Fitting a Minibinder to PTS Sugar Transporter Subunit IIA

The binder covers a surface of helices, strands and loops on the PTS sugar transporter subunit IIA of Succinimonas, where nonpolar side chains mingle with charged ones. It is a 67-residue minibinder that presents two helices to this target. Every structure here, like every gain, loss or tie in binding, is a computed estimate rather than a measurement.

Target sequence: MFDLSSILKKNGVMSPVLCYSRKKIFEIIAAQGASLTGLSNTEIITGLNSREKIGTTYIQNGFALPHMIIPDSAAESAVFLVLENPISYGQMEDIKADIILALFLHQDTVEEDADTIEETSLILSDIAITKSIRSLRNIPNQIYLLIVNVCAREKSS

Starting binder: MNEEKLEKIIERLKKEYEKVKEEAKKIMEEKSKDGGISEEEAIRLLFIAILKIDILLYKFMKELKKE

Structure prediction before any mutation:
Amino acid sequence: MFDLSSILKKNGVMSPVLCYSRKKIFEIIAAQGASLTGLSNTEIITGLNSREKIGTTYIQNGFALPHMIIPDSAAESAVFLVLENPISYGQMEDIKADIILALFLHQDTVEEDADTIEETSLILSDIAITKSIRSLRNIPNQIYLLIVNVCAREKSS
Amino acid sequence: MNEEKLEKIIERLKKEYEKVKEEAKKIMEEKSKDGGISEEEAIRLLFIAILKIDILLYKFMKELKKE
């Protein structure tokens, strides 16, 4: 079962991040993702860019979900970024993001747990939750705890 | 390396993504007429369909590495 709290570490939450482009966001994600997954920086950049070229990974309310499937030999991981200011994220300039969750998942996780991944993404992108995340921009450990609490509530249902 | 083949795969999957988007748009339009599937349900359908496209991208990229 997909569980964000099992793959997101405290040092995987980066906030605040000063950044002006999606290209730079993907570079930051790839640097951290390479350390976490064991994949090369180039593999991650290629995977994230290839996925985004198919269609935007923007969800709603300033929240975006760049993601890629990784080989079973690599470690499933997550990186959570909160930007100091929203940036243009998609192909249209009026789509701006400041909360980014990057996911590196095995194929079986995506196939078997798609509904759980989607539910987690919708909860984290809810307007009330995104407001709470932004209020904690300067306290990243509290952002981490908020995410863990969200995941715990999902499991108790 | 294999960049031309990767770009062809991306373009093919982009067409599938646009087809899924158009289907979701039609569902949302029918919801406004009939009080059917909510906007949240249409977004969920699109998200799940797009994740299946992610699997196809990975499979194609893995095959490119074997070549």

Each step makes substitutions in the reference, the best design so far, and only an improvement is carried forward.

Problem 1. Binder Ile10 rests against target Ser50 and Lys53, while binder Asp54 forms a salt bridge with target Arg51 and a hydrogen bond to His67. Is Ile10 to Lys with Asp54 to Glu expected to keep, gain or lose binding?

Solution. It is expected to lose binding, and no reliable complex emerges. Repulsion from target Lys53 or crowding by the longer acid could be responsible.

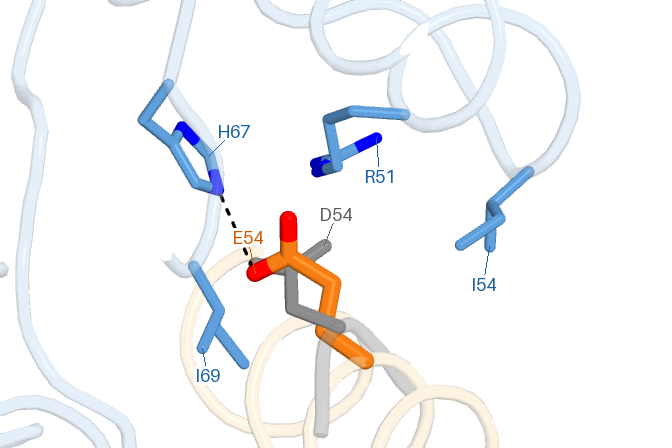
Asp54 to Glu, with the old side chain gray, the new one orange, and target residues including Arg51 and His67 blue. Throughout, dashed lines are the polar contacts of just the one model drawn; the discussion ignores those that don't recur across predictions.

Problem 2. Binder Tyr17 contacts target Ile54 and Gly55, binder Leu57 covers target Ser50, Arg51 and Ile54, and binder Met61 grazes target Thr46. Is combining Ile10 to Lys, Tyr17 to Ile, Leu57 to Gln and Met61 to Asp bad news for binding?

Solution. Yes, predicted binding falls, and the binder's placement is uncertain. Making three nonpolar side chains polar may spoil the packing, but none can be singled out.

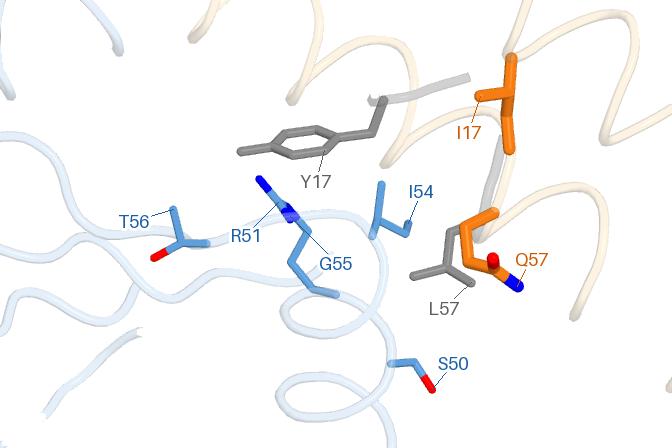
Leu57 to Gln and Tyr17 to Ile near target Ser50, Arg51, Ile54 and Gly55.

Problem 3. Binder Ile48 just reaches target Asp115. Could Ile48 to Met cost the binder some grip?

Solution. No, the modelled grip stays about the same. Methionine settles against target Ala114, apparently adding too little to matter.

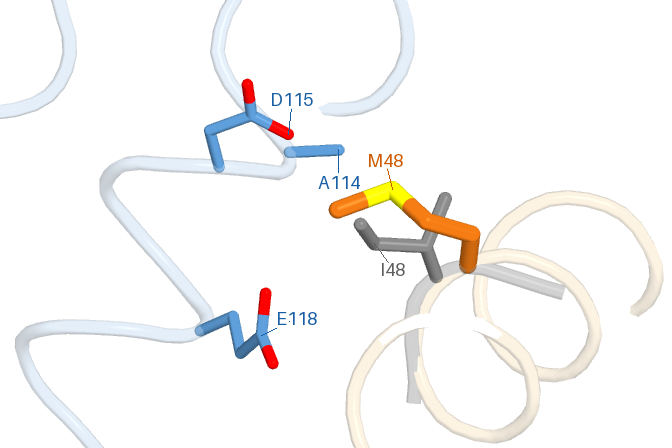
Ile48 to Met beside target Ala114, Asp115 and Glu118.

Problem 4. Binder Phe47 nestles among target Ile59, Leu65, Ile117 and Glu118, binder Lys59 brushes target Gln107, and binder Arg12 and Ser32 lack lasting target contacts. Does combining Arg12 to Lys, Ser32 to Ala, Phe47 to Ile and Lys59 to Glu gain or lose affinity?

Solution. It loses predicted affinity. The new contacts are unclear, but isoleucine may fill the ring's space poorly when nothing nearby compensates.

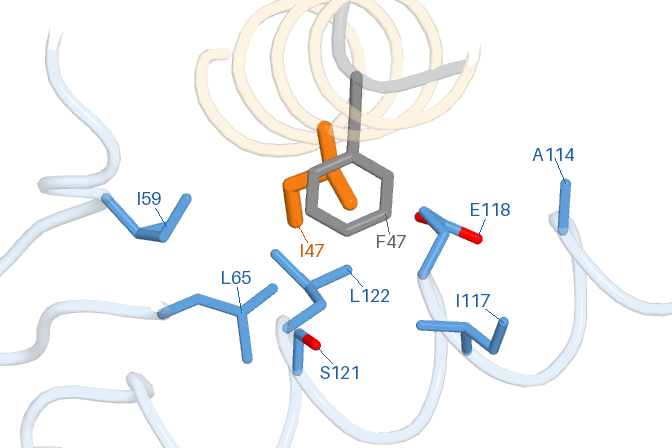
Phe47 to Ile among target Ile59, Leu65, Ile117 and Glu118.

Problem 5. Binder Leu57 lies across target Ser50, Arg51 and Ile54. Should Leu57 to Gln alone keep, gain or lose binding?

Solution. It is predicted to lose binding, with no dependable fit. A polar amide probably makes a poor cover for target Ile54, which may also help explain step 2.

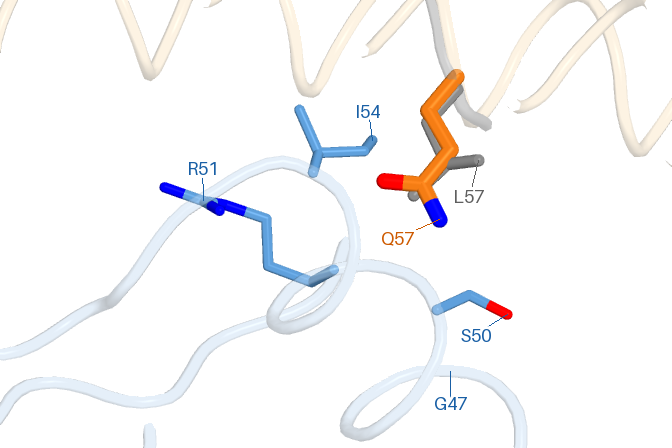
Leu57 to Gln against target Ser50, Arg51 and Ile54.

Problem 6. Binder Leu13 and Tyr17 meet target Ile54, binder Asp54 pairs with target Arg51, and binder Tyr58 lies on target Ile69, Ile70 and Pro71. Are Leu13 to Phe, Tyr17 to Asp, Asp54 to Ala and Tyr58 to His together bad news?

Solution. Yes, computed binding weakens. With both helices altered and no trustworthy complex, the cause cannot be assigned.

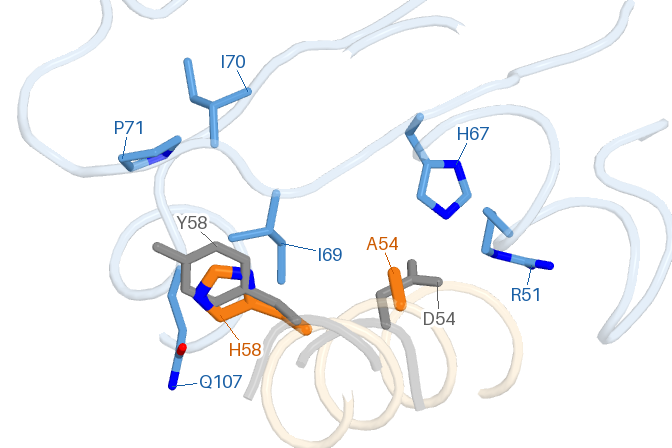
Tyr58 to His and Asp54 to Ala near target Arg51, His67, Ile69 and Pro71.

Problem 7. Binder Lys65 forms a salt bridge with target Glu43. Could Lys65 to Tyr loosen the grip?

Solution. No, the predicted grip is much as before. Tyrosine only skims target Thr46, suggesting that the salt bridge is dispensable.

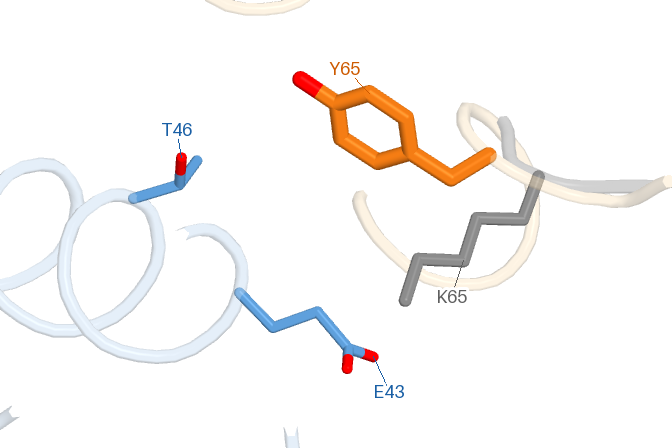
Lys65 to Tyr beside target Glu43 and Thr46.

Problem 8. Binder Lys59 makes glancing contact with target Gln107. Does Lys59 to Gln gain or lose affinity against the reference?

Solution. Neither; predicted affinity is roughly conserved. The new amide forms a hydrogen bond to target Gln107, perhaps merely replacing bonds to water.

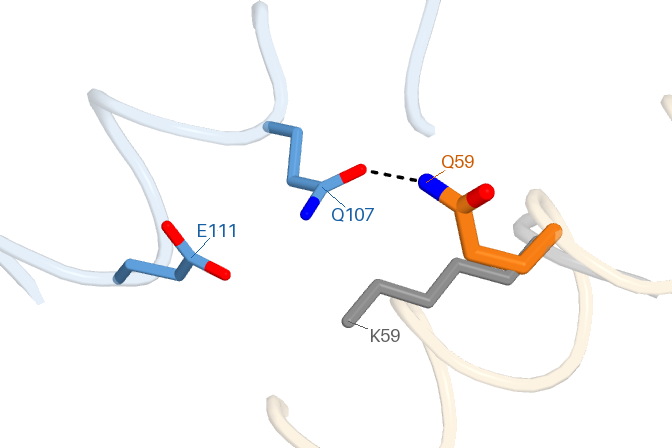
Lys59 to Gln near target Gln107 and Glu111.

Problem 9. Binder Leu13 and Lys14 both lean on target Ile54. Is Leu13 to Phe with Lys14 to Glu likely to keep, gain or lose binding?

Solution. A loss is predicted, and the binder finds no clear seat. The ring may crowd target Ile54, or glutamate may cover it less well than lysine's long stem.

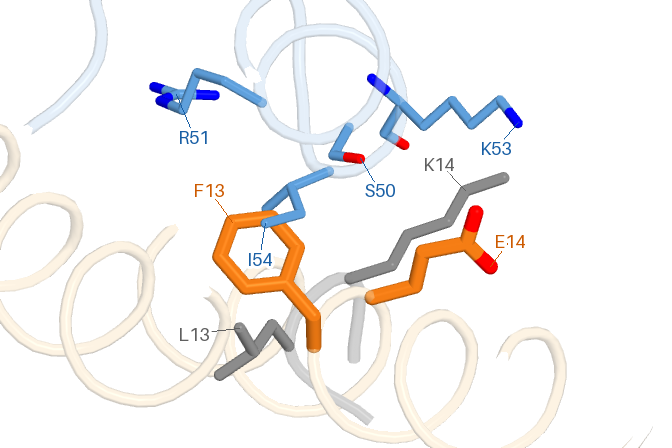
Lys14 to Glu and Leu13 to Phe, overlaid on the reference pose near target Lys53 and Ile54.

Problem 10. Binder Ile55 fits among target Ile69, Gln107, Val110 and Glu111. Is Ile55 to Leu bad news for binding?

Solution. Yes, modelled binding drops, without a convincing complex. The two side chains are equal in size, so this site probably prefers isoleucine's branching.

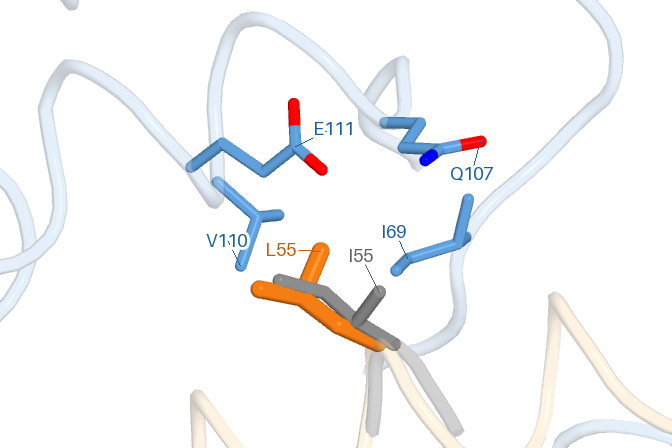
Ile55 to Leu among target Ile69, Gln107, Val110 and Glu111.

Problem 11. Binder Leu51 presses on target Val110 and Ala114, and binder Ile53 on target Ile54. Could Leu51 to Val with Ile53 to Leu cost some grip?

Solution. No, the computed grip holds about steady. Valine retains target Val110, while leucine hardly reaches target Ile54. Both stay nonpolar, which may make the lighter contact tolerable.

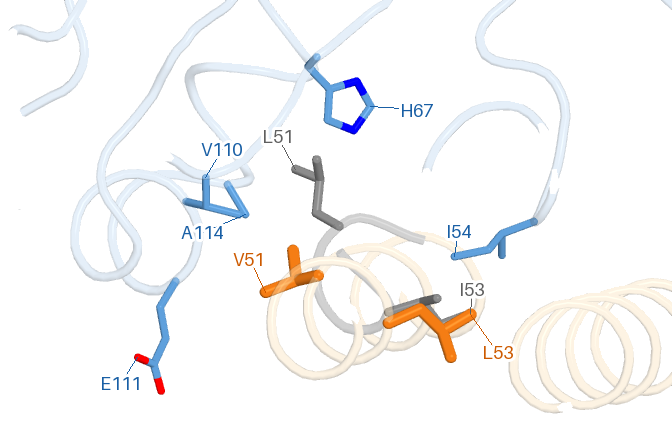
Leu51 to Val and Ile53 to Leu near target Ile54, Val110 and Ala114.

Problem 12. Binder Phe47 contacts target Ile59, Leu65, Ile117 and Glu118, and binder Ile50 grazes target Arg51. Does Phe47 to Ile with Ile50 to Met gain or lose affinity?

Solution. Neither; modelled affinity is about level. Binder Ile47 keeps target Ile59 and Glu118, and binder Met50 reaches target Thr57 and His67. Elsewhere, contacts form with target Gln60, Glu119 and Leu122, while others with target Glu43, Pro71 and Gln107 disappear. Methionine may offset the missing ring, though the extra substitutions in step 4 blur that comparison.

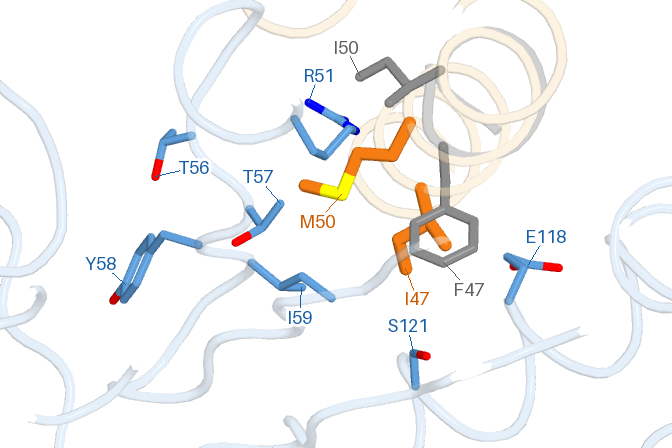
Phe47 to Ile and Ile50 to Met near target Arg51, Thr57, Ile59 and Glu118.

Problem 13. Binder Leu51 rests on target Val110 and Ala114. Should Leu51 to Asp keep, gain or lose binding?

Solution. A large loss is predicted, with no credible bound arrangement. Burying a charge against these nonpolar residues probably strips away its water without offering a partner.

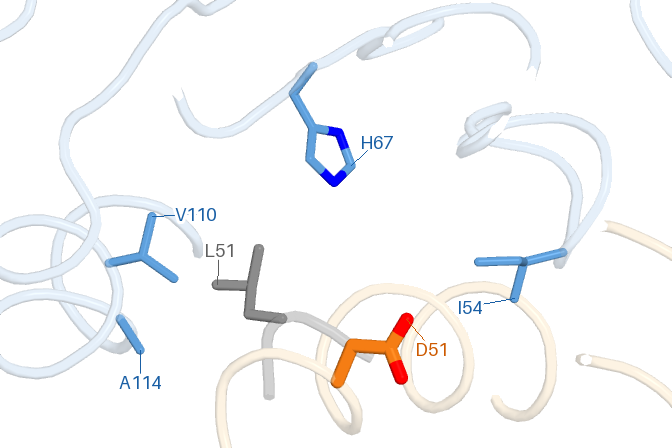
Leu51 to Asp, overlaid on the reference pose near target Val110 and Ala114.

Problem 14. Binder Tyr58 spans target Ile69, Ile70 and Pro71. Is Tyr58 to Leu bad news?

Solution. Yes, predicted binding falls sharply, and the placement becomes unreliable. Nonpolar character alone seems insufficient where a broad ring can lie along the target's isoleucines and proline.

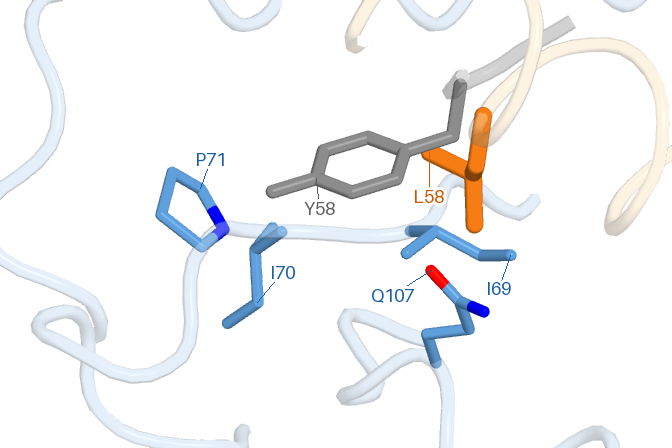
Tyr58 to Leu, overlaid on the reference pose beside target Ile69, Ile70 and Pro71.

Problem 15. Binder Glu39 has no lasting target contact, and binder Ile50 only brushes target Arg51. Could Glu39 to His with Ile50 to Met cost some grip?

Solution. No, the predicted grip tightens, and both substitutions enter the reference. Binder Met50 lies against target His67, while binder His39 still lacks a steady partner. Methionine's flexible reach is the likelier cause, though neither substitution is tested alone.

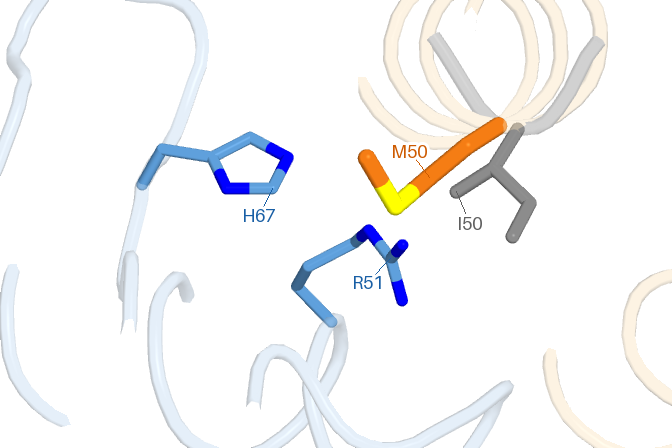
Ile50 to Met beside target Arg51 and His67.

Problem 16. Binder Tyr17 covers target Ile54 and Gly55, and binder Tyr58 covers target Ile69 through Pro71. Binder Lys59 skims target Gln107, and binder Met61 skims target Thr46 and Ser50. Does combining Tyr17 to Trp, Tyr58 to Leu, Lys59 to His and Met61 to Arg gain or lose affinity?

Solution. It loses a great deal of predicted affinity, leaving no dependable contacts to inspect. Given step 14, removing the ring of binder Tyr58 could suffice.

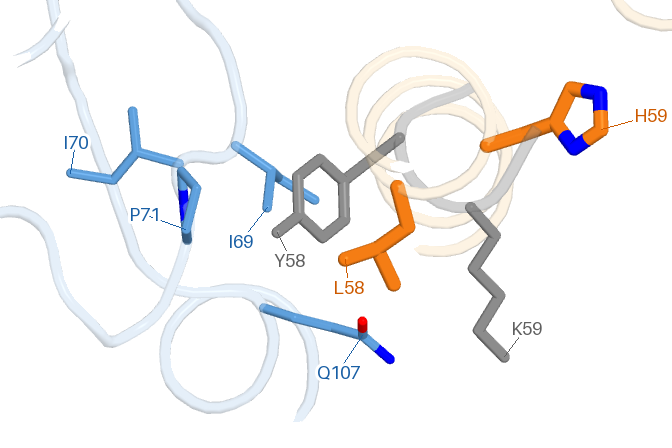
Tyr58 to Leu and Lys59 to His, overlaid on the reference pose near target Ile69, Pro71 and Gln107.

Problem 17. Binder Asp54 retains its salt bridge to target Arg51 and hydrogen bond to His67, and presses against target His67 and Ile69. Is Asp54 to Ala expected to keep, gain or lose binding?

Solution. A large gain is predicted, and this variant becomes the reference. Alanine keeps only target Ile69, but binder Met50, Leu51 and Ile53 now rest on target Ile59, Ile117 and Arg51, respectively. Burying the acid may cost more than its polar bonds repay, and a small side chain may let the helix settle closer. The loss in step 6 thus probably reflects the accompanying substitutions or the absence of binder Met50.

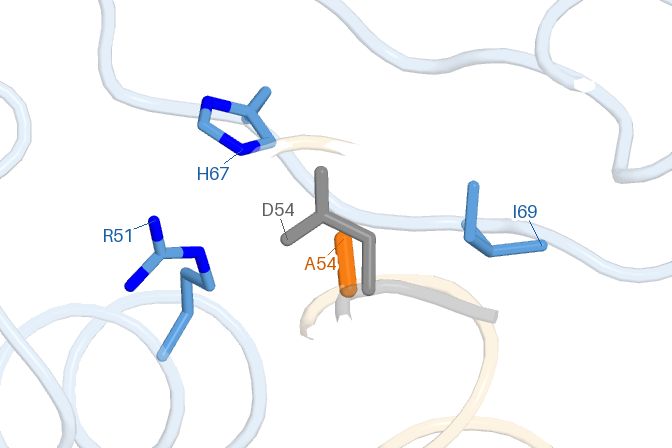
Asp54 to Ala beside target Arg51, His67 and Ile69.

Problem 18. Binder Ile27 has no steady target partner, binder Ile43 meets target Leu122, binder Ile48 meets target Ala114, and binder Ile53 meets target Arg51 and Ile54. Are Ile27 to Arg, Ile43 to Thr, Ile48 to Met and Ile53 to Phe together bad news?

Solution. No, they are good news for predicted binding, and all four are carried forward. Binder Met48 spans target Ala114 and Glu118, which binder Thr43 just reaches. Binder Phe53 lies on target Ile54, and binder Tyr17 regains contact there. Fuller packing may help, but no substitution earns sole credit, and Ile48 to Met alone is neutral in step 3.

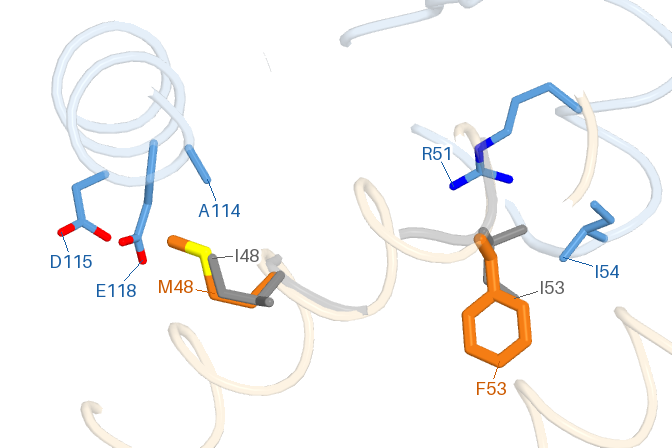
Ile48 to Met and Ile53 to Phe near target Ile54, Ala114 and Glu118.

Problem 19. Binder Leu51 now sits among target Val110, Ala114 and Ile117. Could Leu51 to Arg cost the binder some grip?

Solution. Yes, the modelled grip loosens greatly, and no reliable complex remains. As with aspartate, this nonpolar patch seems to reject a charge, and arginine's bulk may add crowding.

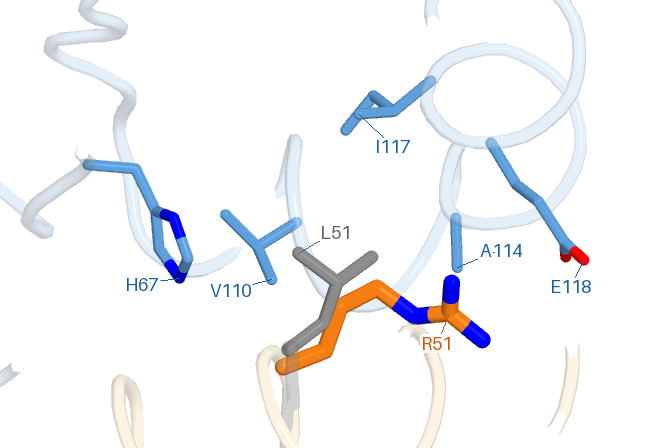
Leu51 to Arg among target Val110, Ala114 and Ile117.

The best design comes from step 18 and is predicted to bind far better than the start. It carries Ile27 to Arg, Glu39 to His, Ile43 to Thr, Ile48 to Met, Ile50 to Met, Ile53 to Phe and Asp54 to Ala.

Final binder: MNEEKLEKIIERLKKEYEKVKEEAKKRMEEKSKDGGISHEEATRLLFMAMLKFAILLYKFMKELKKE

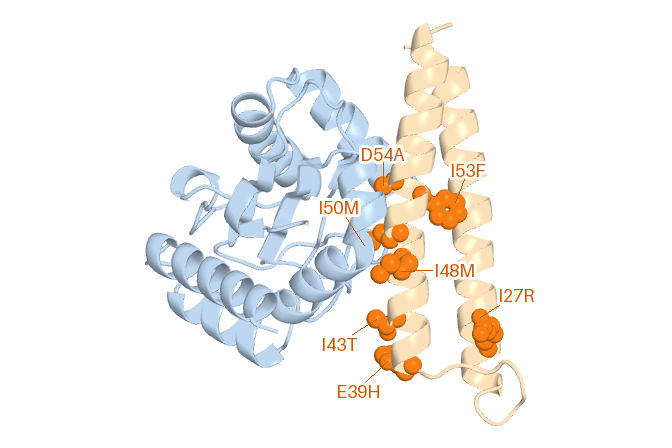
The final complex, with the target pale blue, the binder pale orange, and side chains that differ from the start as orange spheres.

The predictions favor a largely nonpolar face on the binder's second helix. Binder Leu51 covers target Val110, Ala114 and Ile117, with valine apparently tolerated. Binder position 55 prefers isoleucine's shape, position 57 a nonpolar side chain against target Ile54, and position 58 a ring along target Ile69 through Pro71. Small, uncharged Ala54 on the binder gives the clearest single gain, seen with Met50 already present.

The favored binder also places Phe47 and Met50 around target Ile59, Met48 on target Ala114, and Phe53 with the first helix's Leu13, Lys14 and Tyr17 around target Ile54, although support for these comes from combined substitutions. Polar contacts at binder positions 59 and 65 appear to matter little. The predictions argue against either charge at binder position 51, an acid at 54, leucine at 55 or 58, and a polar side chain at 57.